The starting design is a 64-residue helical minibinder, modelled against a DUF2750 domain-containing protein from Gammaproteobacteria. It meets this target mainly through an N-terminal loop and its first two helices.

Target sequence: MTVELIGDRKFIHTIRDQDGVWVLLAGKEVYALPAECGRALPVWASSDEAEGFARKLNHQNNWSPVFVPLSNFLGTAWLGSPASQITDVLASPKYGHEALTYSAEELHAKLKT

Starting design: MKKERRKKYAKFAFEFLDQLKGEEKKKAEELYKKFLRKNREEDEEGLRKKLFYFFKKLYKLFLN

A model of the two together, with the target as the first chain:
């Protein structure tokens, strides 16, 4: 409700201000989860949040936080093309908690301006 | 003013899917995708109950 609206604007503001997002990588593999029609990509506003989430995961893949500049995030490797198969984005999820989602299309539009 | 309704992603998906790999992970992901499609119109409370039983069943199938 009101808290969710404030959190939504704060998340968008933070990624615009820092000009990018944190994701989890293991080599060339991007940590992602199944979504209805593609993949749900978790992203974080800080490396500490991403690291905290990664620490809770099964360590067989050695997930590490990596910063993705906003221009790249809006590009064809991420939200700018269906080839990535990213249909949803999880905004700063915490392990063991429900995570709020954007559609990739919605988030791309919000961040492009 | 229309209330903002942002979809939520199930916490158990992080825990359950992380325990699987290879073919079993792919099967579990396919089942979860089908579950999401089947319950697209479900409200939050109804979805929460269905998610609990869905993952309970998956645990039996893959990790029992």
């Amino acid at each position: 409700m009101t808290v969710e609206l404030i959190g939504d604007r704060k998340f968008i503001h933070t990624i615009r201000d820092q000009d990018g997002v944190w994701v989890l990588l293991a080599g060339k593999e991007v940590y992602a989860l199944p979504a209805e029609c593609g993949r749900a990509l978790p992203v974080w506003a800080s490396s500490d949040e991403a690291e905290g989430f990664a620490r809770k995961l099964n360590h067989q893949n050695n997930w590490s936080p990596v910063f993705v500049p906003l221009s790249n995030f809006l590009g064809t490797a991420w939200l700018g093309s269906p080839a990535s198969q990213i249909t949803d984005v999880l905004a700063s999820p915490k392990y063991g908690h429900e995570a709020l989602t954007y559609s990739a299309e919605e988030l791309h539009a919000k961040l492009k301006t | 003013m229309k209330k903002e309704r942002r979809k939520k992603y199930a916490k158990f998906a992080f825990e359950f899917l992380d325990q699987l790999k290879g073919e079993e992970k792919k099967k579990a992901e396919e089942l979860y995708k089908k579950f999401l499609r089947k319950n697209r119109e479900e409200d939050e409370e109804g979805l929460r109950k269905k998610l609990f039983y869905f993952f309970k069943k998956l645990y039996k199938l893959f990790l029992n």

The binder's loop, from Arg6 to Tyr9, runs alongside target residues Glu98 to Tyr102. Helix 1 lies against a patch that includes the target's Leu33, Phe53 and Tyr95, while helix 2 covers the target loop from Pro34 to Glu36.

All structures and binding effects described here come from prediction, not measurement. Each step makes one mutation in the template, meaning the best binder design so far.

## Step 1: Position 14

What does isoleucine in place of Phe14 do to affinity for the target?

Result: It raises predicted affinity greatly, and this variant becomes the template. In helix 1, phenylalanine touches the target's Leu33, Phe53, Leu90 and Tyr95, of which isoleucine keeps only Leu33 and Tyr95. However, the binder's Asp18 gains hydrogen bonds to target Asn58 and Tyr95. The smaller hydrophobic side chain may let the helix settle more favorably.

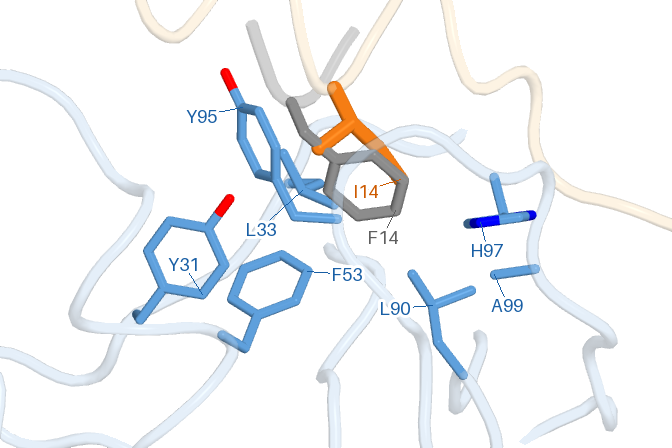
Isoleucine (orange) in place of Phe14 (gray), with target residues in blue, including Leu33, Phe53, Leu90 and Tyr95. Throughout, dashed lines are the polar contacts of just the one model drawn; some don't hold up in repeat predictions, and the text doesn't count them.

## Step 2: Position 21

Does arginine in place of Lys21 compromise recognition of the target?

Result: Yes, predicted recognition suffers badly. Either side chain rests against target His59 from this loop position, so the local contacts do not explain the drop. Farther away, binder Arg6 loses its hold on target Thr101, and binder Lys8 loses a salt bridge to target Glu98.

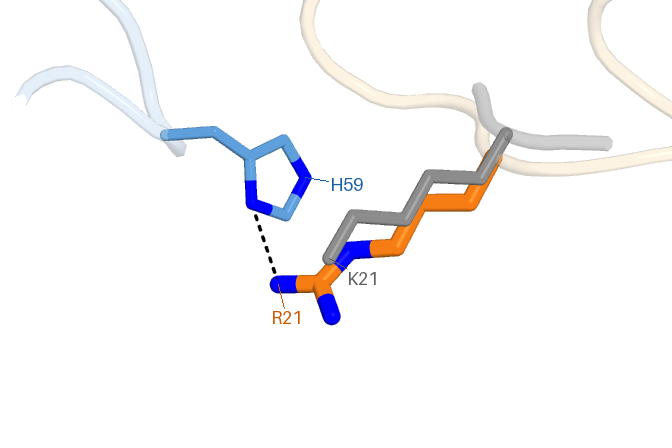
Arginine in place of Lys21, with target His59.

## Step 3: Position 7

Would threonine in place of Lys7 help or hurt the interaction?

Result: It is predicted to hurt a great deal. Lys7 hydrogen-bonds through its backbone to target Thr101, whereas threonine lies against target Glu98. The binder shifts, and its Arg6 parts from target Asp8 and Thr101. A side chain that branches near the backbone may disfavor the loop shape needed for that pairing.

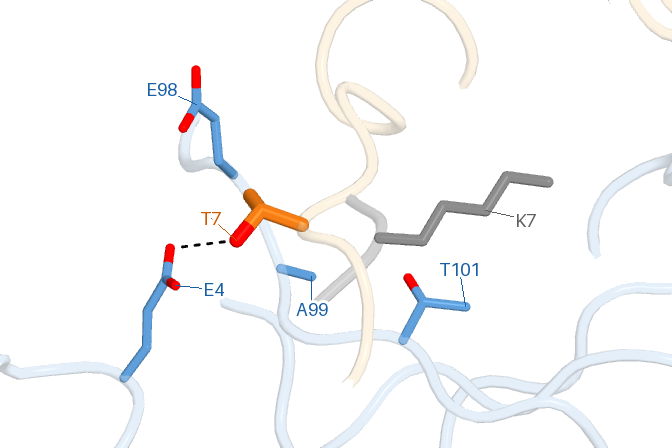
Threonine in place of Lys7, with target Glu4, Glu98, Ala99 and Thr101.

## Step 4: Position 57

True or false: tyrosine in place of Lys57 would boost affinity?

Result: False; computed affinity stays about level, and the template keeps lysine. Neither residue makes a lasting contact with the target from this site in helix 3.

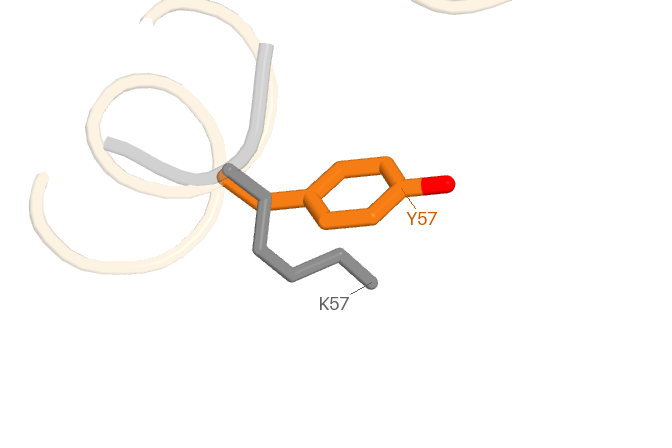
Tyrosine in place of Lys57, with no target residue near enough to draw.

## Step 5: Position 17

What does phenylalanine in place of Leu17 do to affinity?

Result: It raises predicted affinity, so Phe17 joins Ile14 in the template. Both the old and new residues reach from helix 1 to target Pro34, but aromatic rings stack well on proline, which may explain the gain. Other contacts also rearrange: binder Ile14 trades target Leu33 for Phe53, and binder Arg48 gains a salt bridge to target Glu98.

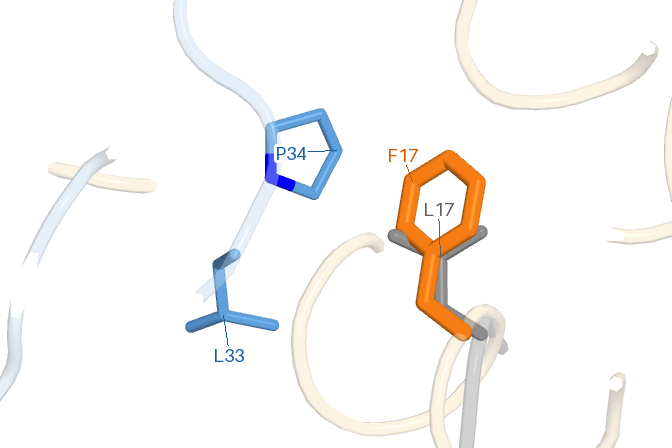
Phenylalanine in place of Leu17, with target Leu33 and Pro34.

## Step 6: Position 57

With Phe17 now in the binder, does tyrosine in place of Lys57 compromise recognition?

Result: No, modelled recognition is essentially unaffected, and the mutation is not kept. The position still does not engage the target. Binder Lys8 loses its salt bridge to target Glu4, which suggests that this pairing matters little on its own.

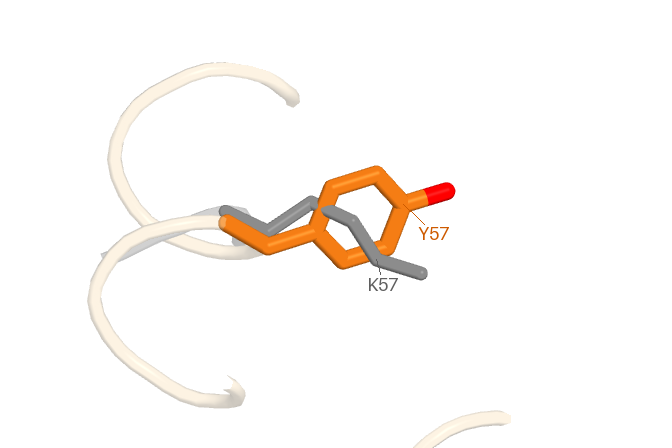
Tyrosine in place of Lys57, with no target residue within drawing range.

## Step 7: Position 32

Would proline in place of Tyr32 help or hurt the interaction?

Result: It hurts the predicted interaction severely. Tyr32 sits in helix 2 against target Pro34, and with proline there the binder cannot be placed reliably on the target. Proline removes the aromatic ring and lacks the backbone NH used in helical hydrogen bonding, so both the contact and the helix may suffer.

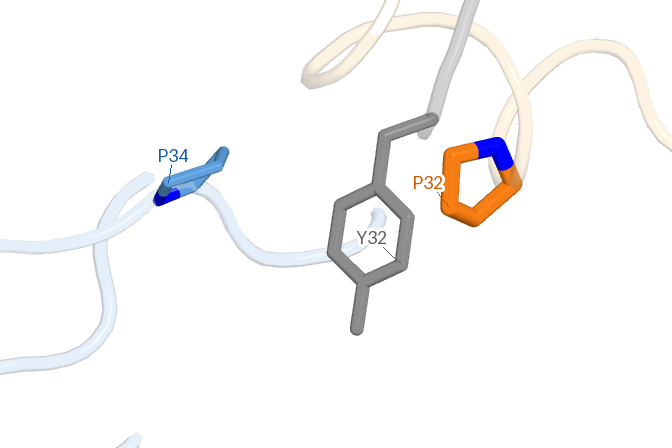
Proline in place of Tyr32, with target Pro34 and the variant laid onto the earlier design's pose.

## Step 8: Position 6

True or false: aspartate in place of Arg6 would boost affinity?

Result: False; predicted affinity falls steeply. From the N-terminal loop, arginine forms salt bridges with the target's Asp8 and Glu106, lies along its Leu100 to Tyr102, and hydrogen-bonds to its Thr101 backbone. Aspartate holds no stable contact. It is probably too short, and its charge is likely repelled by those acidic partners.

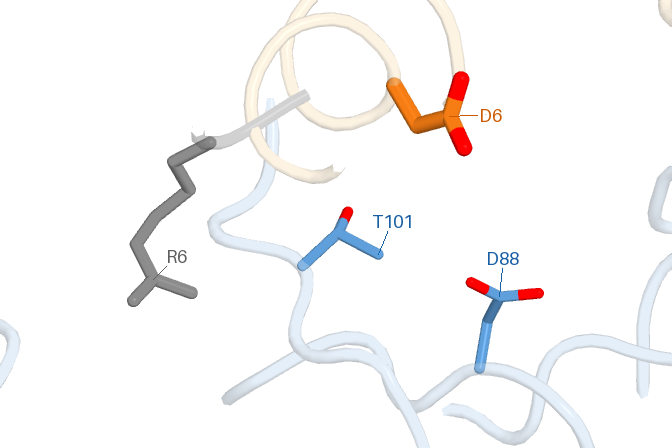
Aspartate in place of Arg6, with target Asp88 and Thr101 and the old binder laid onto the new pose.

## Step 9: Position 48

What does threonine in place of Arg48 do to affinity?

Result: It leaves expected affinity about the same, and the template keeps arginine. The salt bridge from helix 3 to target Glu98 disappears, and threonine puts nothing in its place. That bridge may add little because binder Lys8 already pairs with the same glutamate.

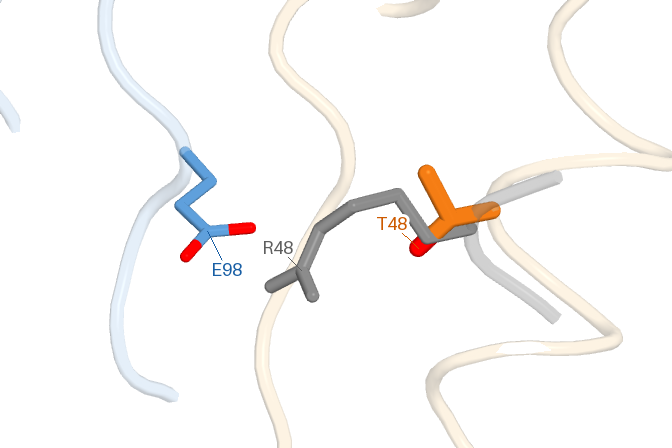
Threonine in place of Arg48, with target Glu98.

## Step 10: Position 33

Does glutamate in place of Lys33 compromise recognition?

Result: Yes, predicted recognition is much poorer. Both residues touch target Pro34 from helix 2, but only lysine hydrogen-bonds to the backbone of target Gly38. Glutamate cannot donate that bond, and its charge may be unwelcome near target Glu36. Binder Arg6 also loses its hydrogen bond to target Thr101.

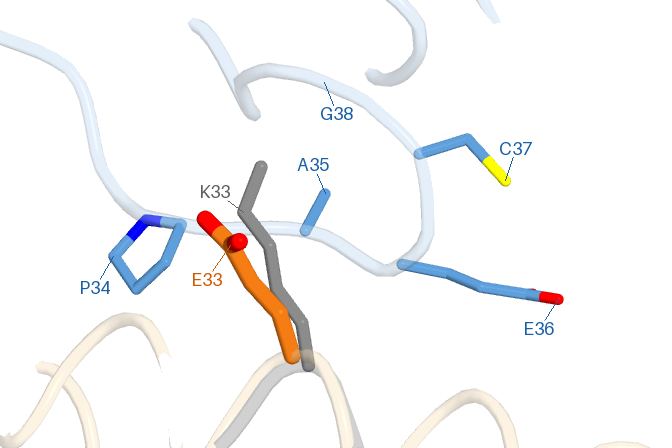
Glutamate in place of Lys33, with target residues Pro34 through Gly38.

## Step 11: Position 11

Would proline in place of Lys11 help or hurt the interaction?

Result: It is predicted to hurt. Proline keeps lysine's contacts with target Gly96 and His97 and adds Glu98, while binder Ile14 moves from target Phe53 to Leu33. These contacts offer no clear explanation, though proline's rigid backbone may distort this early part of helix 1.

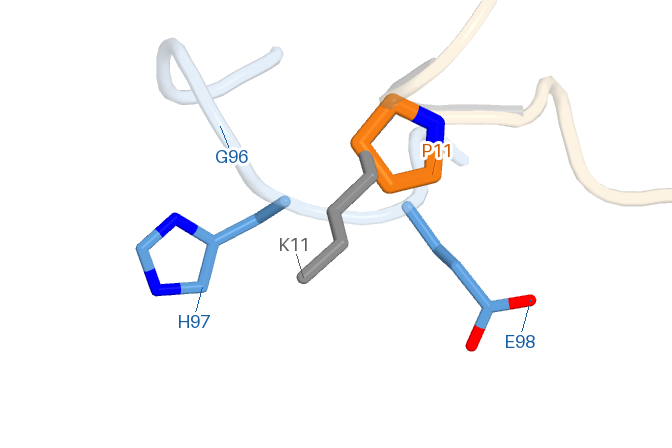
Proline in place of Lys11, with target Gly96, His97 and Glu98.

## Step 12: Position 8

True or false: histidine in place of Lys8 would boost affinity?

Result: False; computed affinity drops sharply. This loop lysine pairs with the target's Glu4 and Glu98 and leans on its Leu100, while histidine only grazes Glu98. The binder shifts, and its Arg6 loses the salt bridges to target Asp8 and Glu106. Shorter and mostly uncharged, histidine seems unable to hold the loop on this acidic surface.

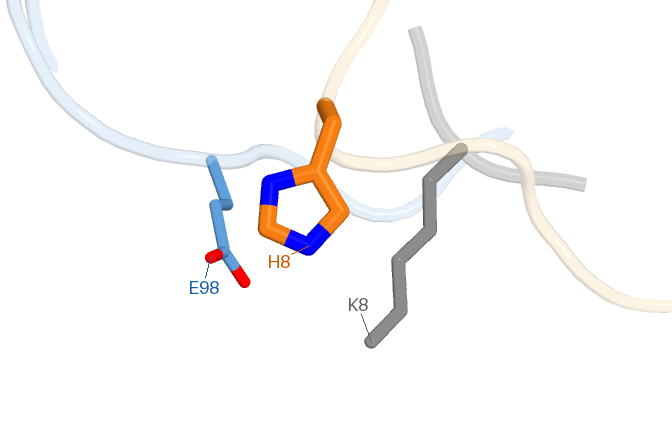
Histidine in place of Lys8, with target Glu98 and the old binder laid onto the new pose.

## Step 13: Position 36

What does phenylalanine in place of Leu36 do to affinity?

Result: It lowers predicted affinity. Leucine in helix 2 fits against target Ala35 and Glu36, whereas phenylalanine touches only the glutamate. That glutamate also loses its packing with binder Arg37 and its salt bridge with binder Arg40, suggesting that the bulkier ring disturbs its neighbors.

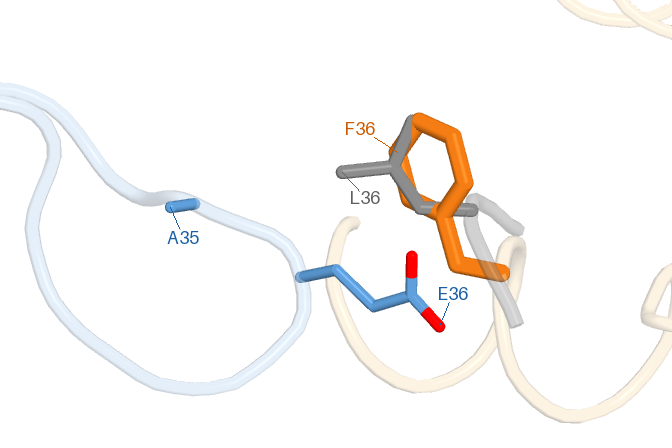
Phenylalanine in place of Leu36, with target Ala35 and Glu36.

## Step 14: Position 8

Does methionine in place of Lys8 compromise recognition?

Result: Yes, modelled recognition weakens. Methionine still lies against target Glu98 but cannot form lysine's salt bridges. The binder shifts, and its Arg6 loses contacts including the bridge to target Asp8, although its Lys3 gains one to target Glu106. A long, flexible chain may mimic lysine better than histidine does, but both mutations point to a need for positive charge.

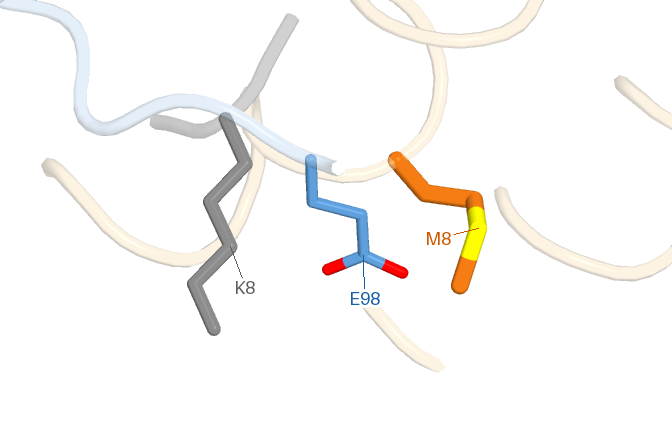
Methionine in place of Lys8, with target Glu98 and the old binder laid onto the new pose.

## Step 15: Position 14

Would glutamine in place of Ile14 help or hurt the interaction?

Result: It is expected to hurt badly. Glutamine keeps the contact with target Phe53 and hydrogen-bonds to the target backbone at Gly96 and His97, but loses isoleucine's contact with target Tyr95. The new bonds probably do not repay the cost of moving a polar amide from water into a hydrophobic patch.

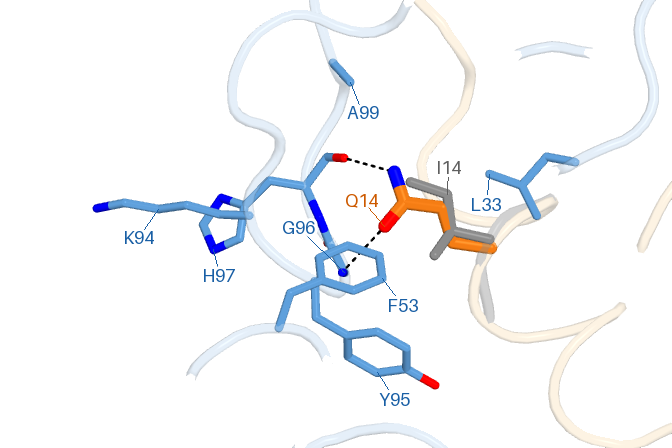
Glutamine in place of Ile14, with target residues including Phe53, Tyr95, Gly96 and His97.

## Step 16: Position 12

True or false: glutamate in place of Phe12 would boost affinity?

Result: True, predicted affinity goes up, and Glu12 enters the template alongside Ile14 and Phe17. Neither residue touches the target consistently, so contacts do not explain the gain. Glutamate may simply suit this site in helix 1 better, perhaps by offsetting the binder's many positive charges.

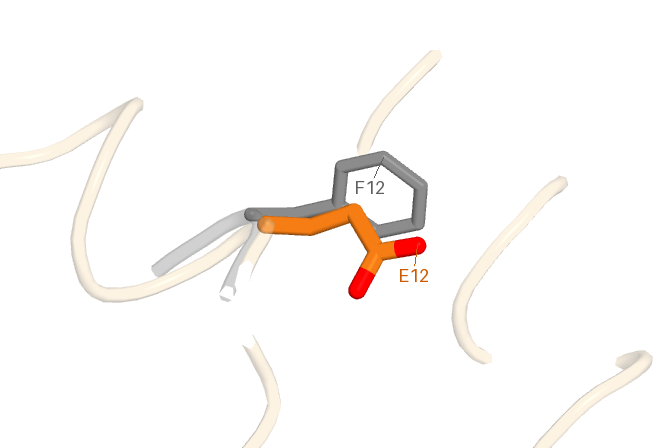
Glutamate in place of Phe12, with no target residue close enough to show.

## Step 17: Position 6

What does phenylalanine in place of Arg6 do to affinity?

Result: It lowers computed affinity. Arginine's salt bridges, hydrogen bond and packing give way to a glancing contact with target Thr101. Binder Lys8 also loses its bridge to target Glu98 and its contact with target Leu100. Bulk alone seems a poor substitute for arginine's charge and reach.

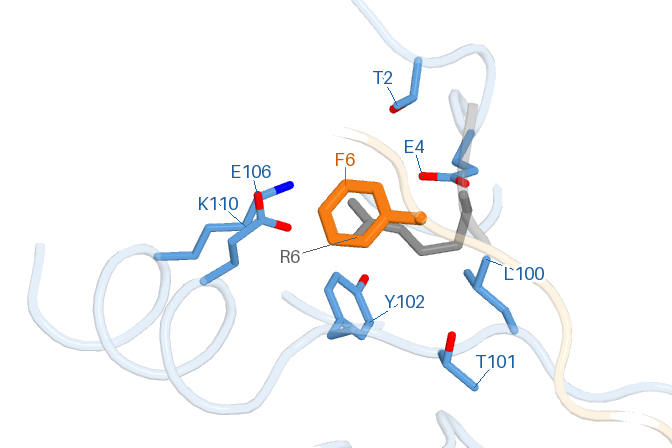
Phenylalanine in place of Arg6, with target residues including Leu100, Thr101, Tyr102 and Glu106.

## Step 18: Position 17

Does tyrosine in place of Phe17 compromise recognition?

Result: Yes, predicted recognition declines, and phenylalanine stays. Both rings rest on target Pro34, so the contacts leave the difference unexplained. Tyrosine's added hydroxyl may be poorly accommodated in this nonpolar spot.

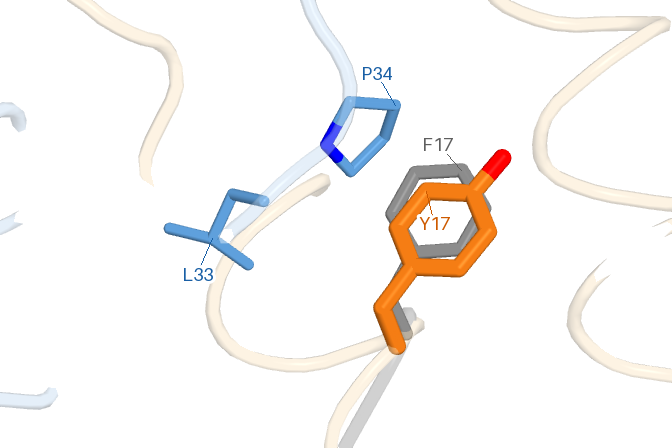
Tyrosine in place of Phe17, with target Leu33 and Pro34.

## Which design ranks highest?

The best design has glutamate in place of Phe12, isoleucine in place of Phe14 and phenylalanine in place of Leu17. It is predicted to bind far better than the starting design, and its interface is modelled with confidence.

Final design: MKKERRKKYAKEAIEFFDQLKGEEKKKAEELYKKFLRKNREEDEEGLRKKLFYFFKKLYKLFLN

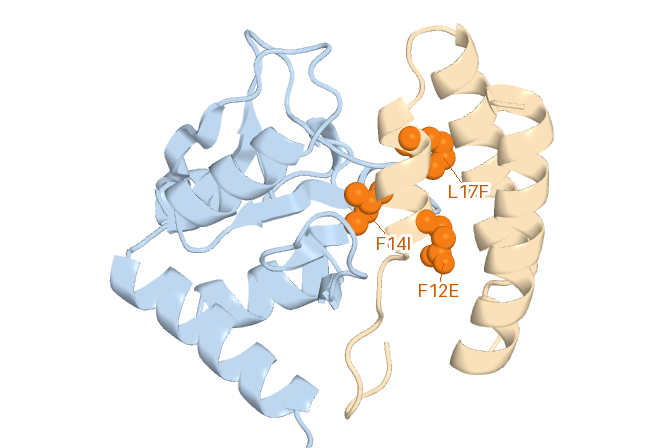
The whole final complex, with the target pale blue, the binder pale orange and its changed side chains, Glu12, Ile14 and Phe17, as orange spheres.

## What does this target want from a binder?

In the binder's N-terminal loop, the predictions favor long, positively charged side chains: Arg6 for target Asp8 and Glu106, and Lys8 for target Glu98. Between them, binder Lys7 pairs its backbone with target Thr101.

In helix 1, they favor a compact hydrophobic residue at position 14, against target Phe53 and Tyr95, and phenylalanine at 17, on target Pro34. Away from the interface, glutamate is preferred to phenylalanine at 12. In helix 2, they favor keeping aromatic Tyr32, positive Lys33 and aliphatic Leu36 over the target's Pro34 to Glu36 loop. The mutations tried at binder positions 48 and 57 make little difference.

The predictions argue against negative charge at binder positions 6 and 33, neutral residues at 6 and 8, threonine at 7, and proline at helical positions 11 and 32. They also disfavor added polarity at 14 and 17, bulky rings at 14 and 36, and even the seemingly conservative arginine at 21.